The target is ureidoglycolate hydrolase from Synechococcales, an enzyme associated with purine breakdown. The site is a patch of beta strands and neighboring loops, which a 64-residue minibinder met with its first helix, its second strand, the loop between them and its tail.

The target sequence, which may be one domain of the protein: MIEHQPLQAGSLLDPRLEACGTALREVDDMTLPGEHDAELSFGPGTLRYYVMRIPRRPLRIAAMTRHLNATQCLSSAEARSFWLLLAPPDTKGPVLDASAAWLLRIEAGEGIKLHLGTWHAGPLFDADSASFFNLELSDTNQNDHETLKLNRSIAVELN

The starting binder: MIIEKVYEYPSSEPELALGLILEAAREVAVALDPGEVARIKSHERESEGGITRLTVRVEIRPRR

Modelled complex:
């Protein structure tokens, strides 16, 4: 019998990130704009930038969500690490293939821009609740929210 | 097709609503046939006696 071990996190330097999003890391104020910058793309509507407080979420994931009209940006509002389960936007099939998912750790002071359509679950964190700077559209969680089940649940470790 | 999920929480903790709304989508999604997705259609809250009842309407659609 083969059992799946809990996923261990990769970092913002993980090569799998390119398909899923762009790392947000500090640069010198004098740094010229370039390909390292997150490219934002939003459909019609009003941008919403706010501090989102959420409760602890389970560390066994059975479904993932995507947004097709917002390159959602997330970072901690509390100077803490957080994790996201990610899968590329072009993942195919009637359910999500758990083998395409991977866990990303984002450090305090860093953030992520999700590509359009990137499947994600989280933010995950080791606290009863946590707050995040969240950039999206004002109607993302009504008009642009799709959740699809995984072919098996995924356990993760926050380390 | 629309499925309703109903949750209750203390009215003094209104911040719990977002997490429950998103959980409703996940609960529905895990029970769907392959090729279907869950999406949040609407949600409403009703409070009485220090308890808020949250109703989440989840739409089932073919995957885009």

Each variant was made from the best design so far, the incumbent, and compared with it. Every structure here, like every gain, loss and tie, is a computational estimate and was not measured.

After E15Q and A29N, the binder was predicted to hold the target more loosely than the starting design did. Both positions lie on the first helix, where Glu15 had formed a salt bridge with the target's Arg53 and Ala29 had rested against its Thr147. One mutation removed a charge, and the other put a larger, polar group at a packing contact. The variant had no reliable pose, and either change could have been responsible.

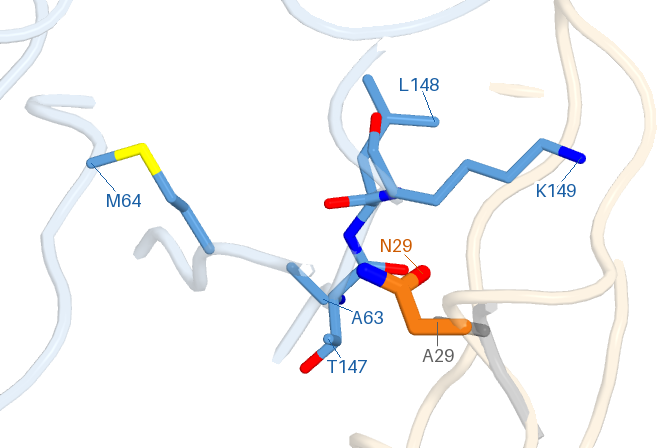
A29N laid onto the earlier design's pose near target Ala63, Thr147 and Leu148, with the old side chain gray, the new one orange and the target's residues blue. Dashes in these pictures mark polar contacts in a single prediction; the discussion ignores those that don't recur across predictions.

Variant L32E came out with a predicted loss in affinity. Leu32, in the loop after the helix, had hydrogen-bonded to the target's Lys149 through its backbone. Glutamate has the same backbone atoms to offer, so that contact does not explain the loss, and the variant could not be placed with confidence.

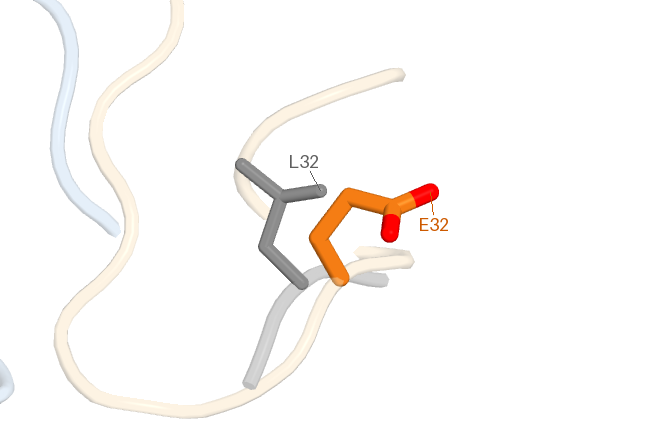
L32E, with no target residue close enough to be drawn.

It seemed from the prediction that E15D bound less strongly than the incumbent. Aspartate keeps the charge of Glu15 on a side chain one carbon shorter. It may have been less able to lie along the target's Arg53 while pairing with it, though the pose was too uncertain to check.

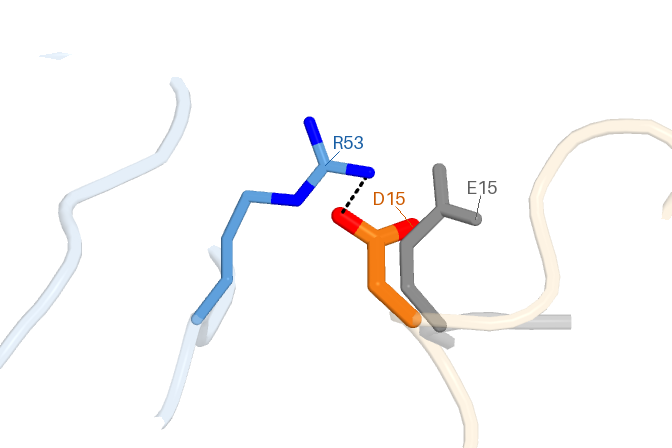
E15D beside the target's Arg53.

The computed binding call for R39H with R63H was a loss. Arg39, on the binder's second strand, had hydrogen-bonded to the backbone of target Asn143. Arg63, in the tail, had bonded to the backbone of target Thr91 and Gly93 while leaning on Lys92 and Leu148. Histidine is shorter and mostly uncharged, so it may have fallen short of those partners. No dependable pose emerged, and the two effects cannot be separated.

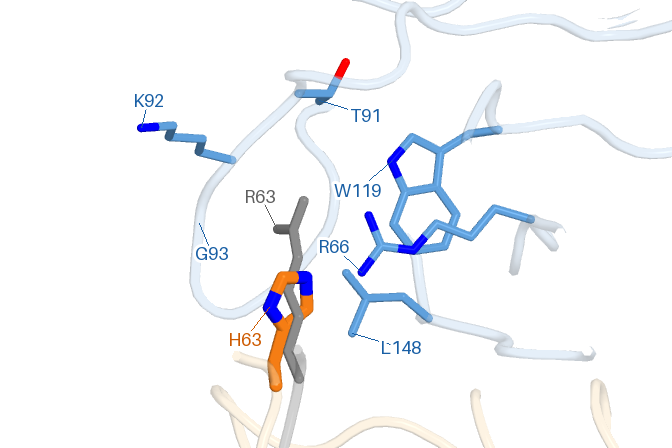
R63H among target Arg66, Thr91, Lys92, Gly93 and Leu148.

The model suggested that I40V left affinity lower than before. Ile40, also on the second strand, had pressed against the target's His145. Valine suits a strand well but has one carbon fewer, so it plausibly covered less of the histidine ring. Its placement was too doubtful to confirm this.

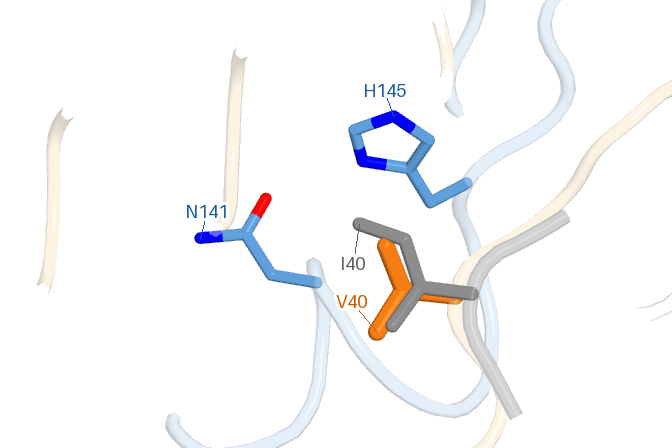
I40V near the target's Asn141 and His145.

After V30L, the binder's predicted grip was looser than the incumbent's. Val30 sat near the end of the helix, touching the target's Ala62. Leucine is also hydrophobic but reaches farther, and it may have crowded a spot that valine already filled. There was no trustworthy pose to inspect.

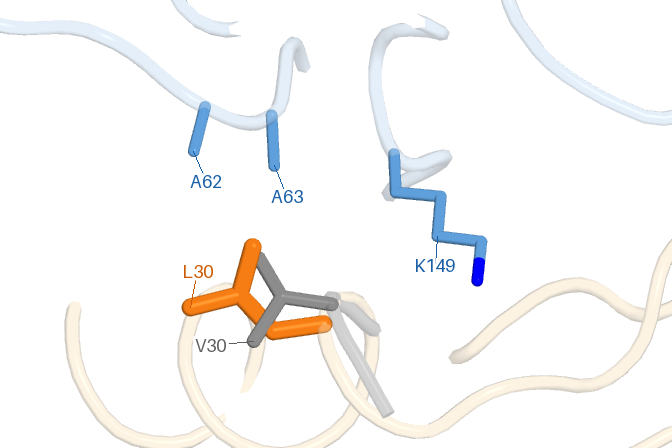
V30L with the target's Ala62, Ala63 and Lys149.

Variant R63P registered a computed loss in affinity. It removed a positive charge from beside the target's Arg66, but proline cannot replace arginine's hydrogen bonds to target Thr91 and Gly93, and it restricts the backbone. Although the pose was unresolved, this result and the earlier histidine pair suggest that Arg63's contacts outweighed any repulsion.

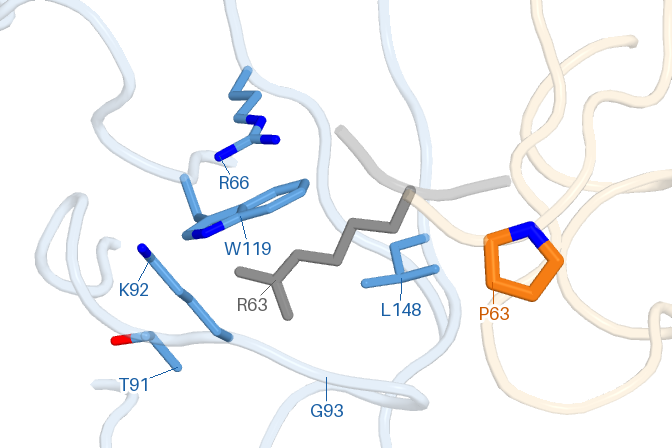
R63P near target Arg66, Thr91, Lys92, Gly93 and Leu148.

L32A appeared, in the model, to bind more strongly than the incumbent, and it took that role. Ala32 kept the backbone hydrogen bond to target Lys149, and the binder's nearby Ala29 gained a contact with target Leu148. Since glutamate had fared worse here, a small, neutral side chain may have helped indirectly, by letting the loop and the end of the helix settle against the target.

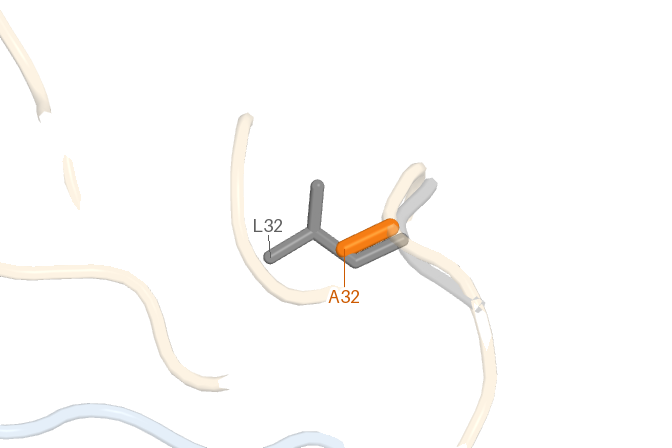
L32A in close-up, with no target residue within drawing range.

The binding call for L22Q was a predicted gain, and the mutation was carried forward. Leu22, midway along the helix, had lain against the target's His145. Gln22 instead made hydrogen bonds to target Arg57 and Asn141. This part of the site is polar, so an amide that both donates and accepts hydrogen bonds probably suited it better than a hydrocarbon of similar size.

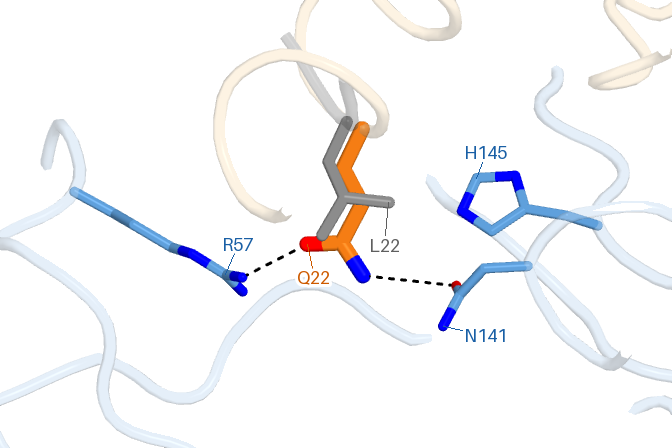
L22Q among the target's Arg57, Asn141 and His145.

The model suggested that E15Y raised affinity, making this variant the incumbent. The salt bridge to target Arg53 was gone, but Tyr15 still lay against that residue and also reached target Ile54 and Pro55. An aromatic ring offers a broad face to both arginine and proline, and that packing was apparently worth more than the charge pair.

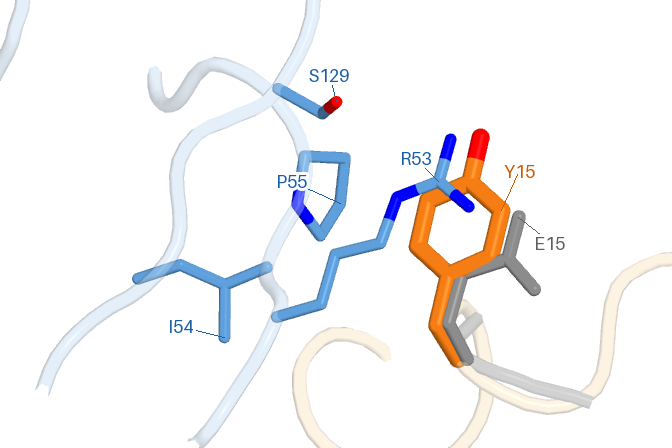
E15Y beside target Arg53, Ile54, Pro55 and Ser129.

After A29Q and A38K, the binder was predicted to hold on far more loosely than the incumbent. Ala29 had nestled against target Thr147 and Leu148, while Ala38, on the second strand, had shared a backbone-to-backbone hydrogen bond with Thr147. Both alanines thus sat where the chains come close, and long side chains may not have fitted. No convincing pose was found, and neither mutation can be blamed alone.

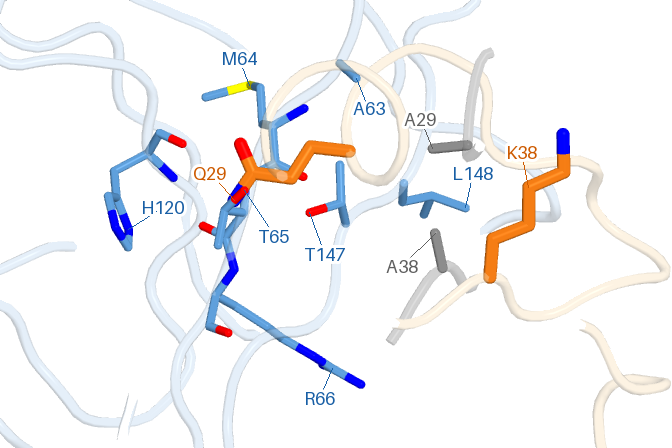
A29Q and A38K laid onto the earlier design's pose, near target Thr65, Arg66, Thr147 and Leu148.

Variant Y15T showed a loss in predicted affinity. Thr15 made a hydrogen bond to the target's Arg53 but gave up the ring's packing across Arg53, Ile54 and Pro55. Farther along the helix, the backbone bond from Val30 to target Lys149 also disappeared. A small polar contact seems to have been a poor substitute for broad coverage.

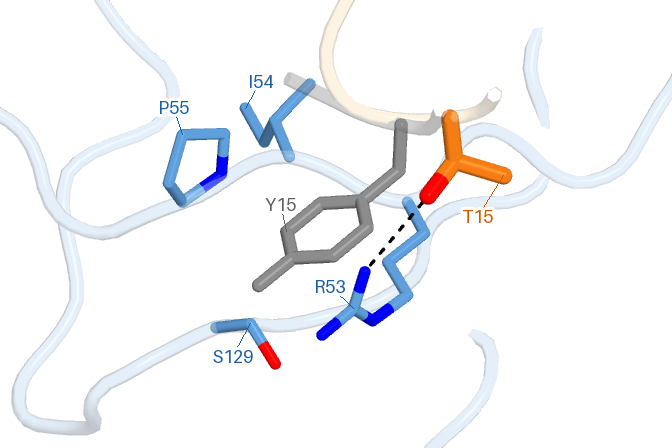
Y15T with target Arg53, Ile54, Pro55 and Ser129.

It seemed from the model that R26E with E36Q bound more strongly than the incumbent, and both mutations were kept. Arg26, on the helix, had touched target Ala63 and, in the starting design, had sat near the like-charged Arg57. Glu26 kept the Ala63 contact and formed a salt bridge with Arg57. Position 36, on the second strand, only grazed target Pro94 and Leu148 before and after.

Other contacts shifted too. The binder's Tyr15 reached target Ser129, its Leu18 traded target Asn141 for Ile54, its Gln22 went from bonding with Arg57 to resting on it, and its Arg39 stopped packing against target Glu146. The charge reversal is the likelier source of the gain, but it was not tested alone.

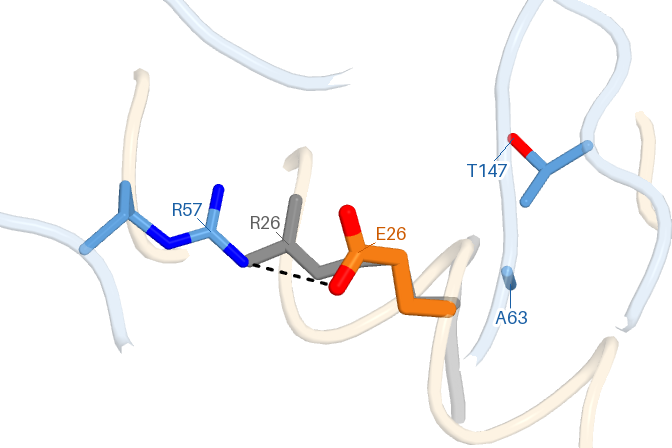
R26E near the target's Arg57, Ala63 and Thr147.

The computed binding call for K41H was no change, so Lys41 stayed. Lysine and histidine alike only brushed the target's Gln142 from this position on the second strand. There was presumably little to lose or gain at so marginal a contact.

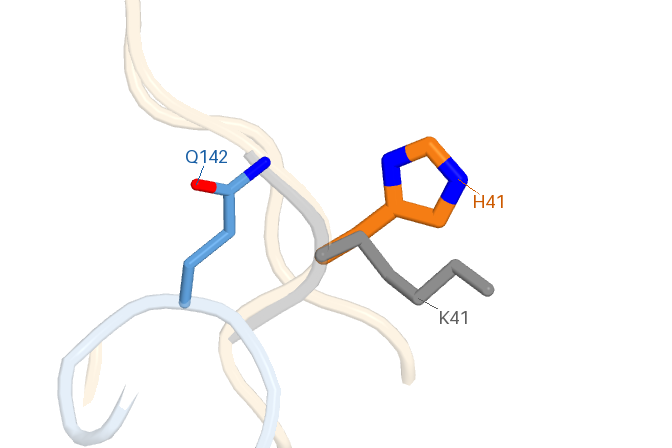
K41H beside the target's Gln142.

The model suggested that A29I left affinity far lower than before. Ile29 still touched target Thr147 and Leu148 and added Lys149, while the binder's Leu18 and Arg39 picked up packing elsewhere. Along the helix, however, Gln22, Glu26 and Val30 lost their packing against target Arg57, Ala63 and Ala62, respectively. The bulky side chain probably wedged the helix out of position. This fits the earlier pairs containing asparagine or glutamine here, and it shows how a residue can gain contacts at its neighbors' expense.

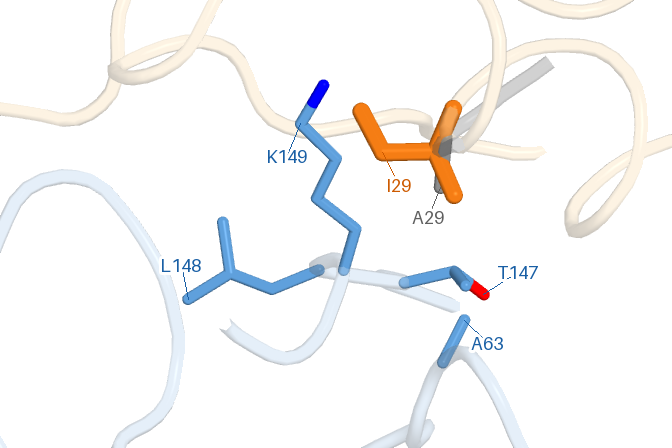
A29I among target Ala63, Thr147, Leu148 and Lys149.

After R39Y, the binder was expected to hold on about as tightly as the incumbent, which kept its place. Tyr39 preserved the hydrogen bond to the backbone of target Asn143 and also leaned on that residue. Arg39's salt bridge with target Glu146 was lost, but the binder's Arg64 formed one instead. These exchanges may have roughly cancelled.

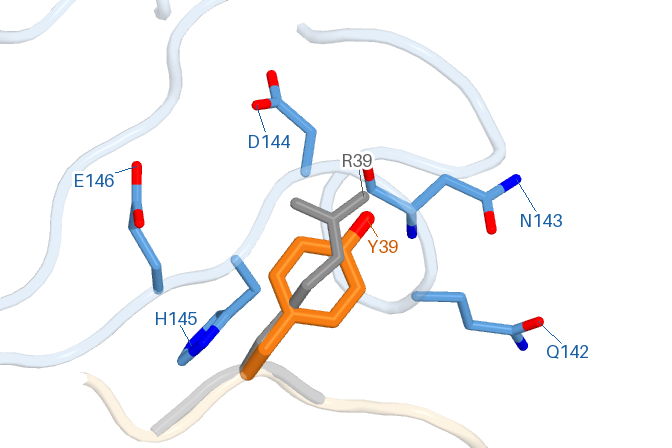
R39Y alongside the target's stretch from Gln142 to Glu146.

Variant G19D brought no appreciable change in predicted affinity and was not kept. Gly19, on the helix, had scarcely reached target Pro55 and Arg57, whereas Asp19 sat against the proline and formed a salt bridge with the arginine. Meanwhile the binder's Tyr15 lost target Ser129 and its Leu18 lost target Ile54. The new charge pair may have been offset by poorer packing nearby.

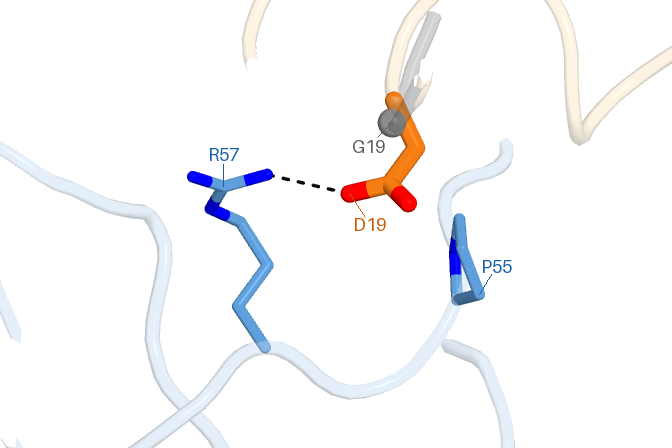
G19D with the target's Pro55 and Arg57.

L16K with A25E appeared, by prediction, to bind far less strongly than the incumbent. Both lie on the helix. Leu16 had rested on target Pro55, which Lys16 hardly reached. Ala25 had only skimmed target His145 and Thr147, while Glu25 pressed against and hydrogen-bonded to both.

The binder's Val37 and Arg64 gained contacts as well, but its Gln22 lost the hydrogen bonds it had by then formed with target Thr65 and His145, and its Glu26 came away from target Ala63. Glu25 may have displaced a better polar network, though the lost leucine packing could also account for the drop.

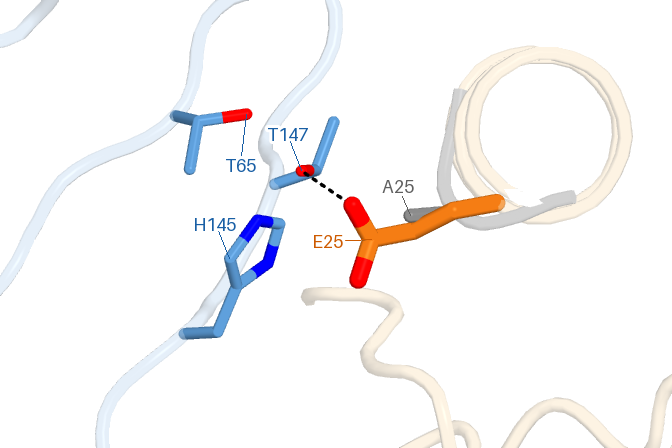
A25E near the target's Thr65, His145 and Thr147.

The binding call for Y15D was a predicted loss. Asp15 lay against target Arg53 and formed a salt bridge with it, but lacked tyrosine's contacts with target Pro55 and Ser129. Together with glutamate and threonine, it suggests that covering this patch mattered more than making a polar bond to the arginine.

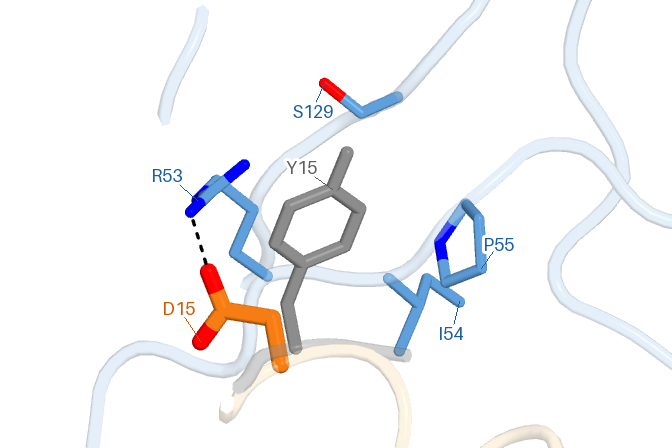
Y15D beside target Arg53, Ile54, Pro55 and Ser129.

The best design overall carried E15Y, L22Q, R26E, L32A and E36Q. It ranked far above the start in predicted binding, and its interface was modelled with confidence.

Its sequence: MIIEKVYEYPSSEPYLALGLIQEAAEEVAVAADPGQVARIKSHERESEGGITRLTVRVEIRPRR

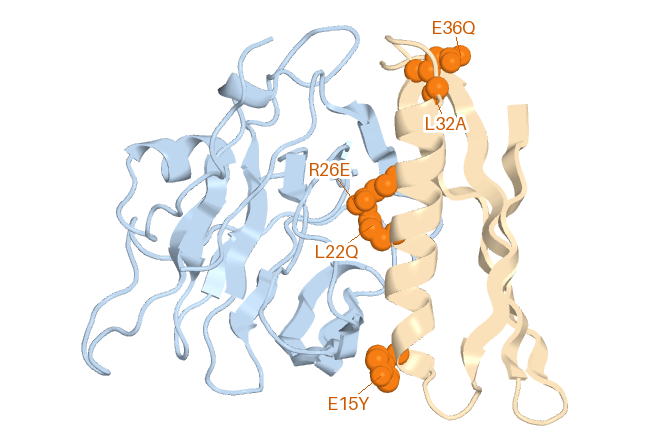
The whole final complex, with the target pale blue, the binder pale orange and the side chains that differ from the start shown as orange spheres.

For this target, the predictions favor a helix whose chemistry changes along its length. At one end they favor an aromatic ring at binder position 15, spread over target Arg53 and Pro55, with Leu16 and Leu18 supplying hydrophobic contacts beside it. In the middle they favor polar residues: glutamine at 22 for target Thr65 and His145, and probably glutamate at 26 opposite target Arg57. At the far end they favor compact side chains, with alanine at 29, valine at 30 and alanine at loop position 32.

The rest of the modelled interface relies heavily on backbone hydrogen bonds, from binder Gly35, Ala38 and Ile40 to target Pro94, Thr147 and His145, respectively. Here the predictions prefer isoleucine to valine at 40 and a long arginine at 63 that reaches the target's loop, while tolerating tyrosine at 39 and histidine at 41. They argue against short polar residues at 15, glutamate at 32 and added bulk at 29 or 30, and they suggest caution with any new contact that costs the neighboring residues theirs.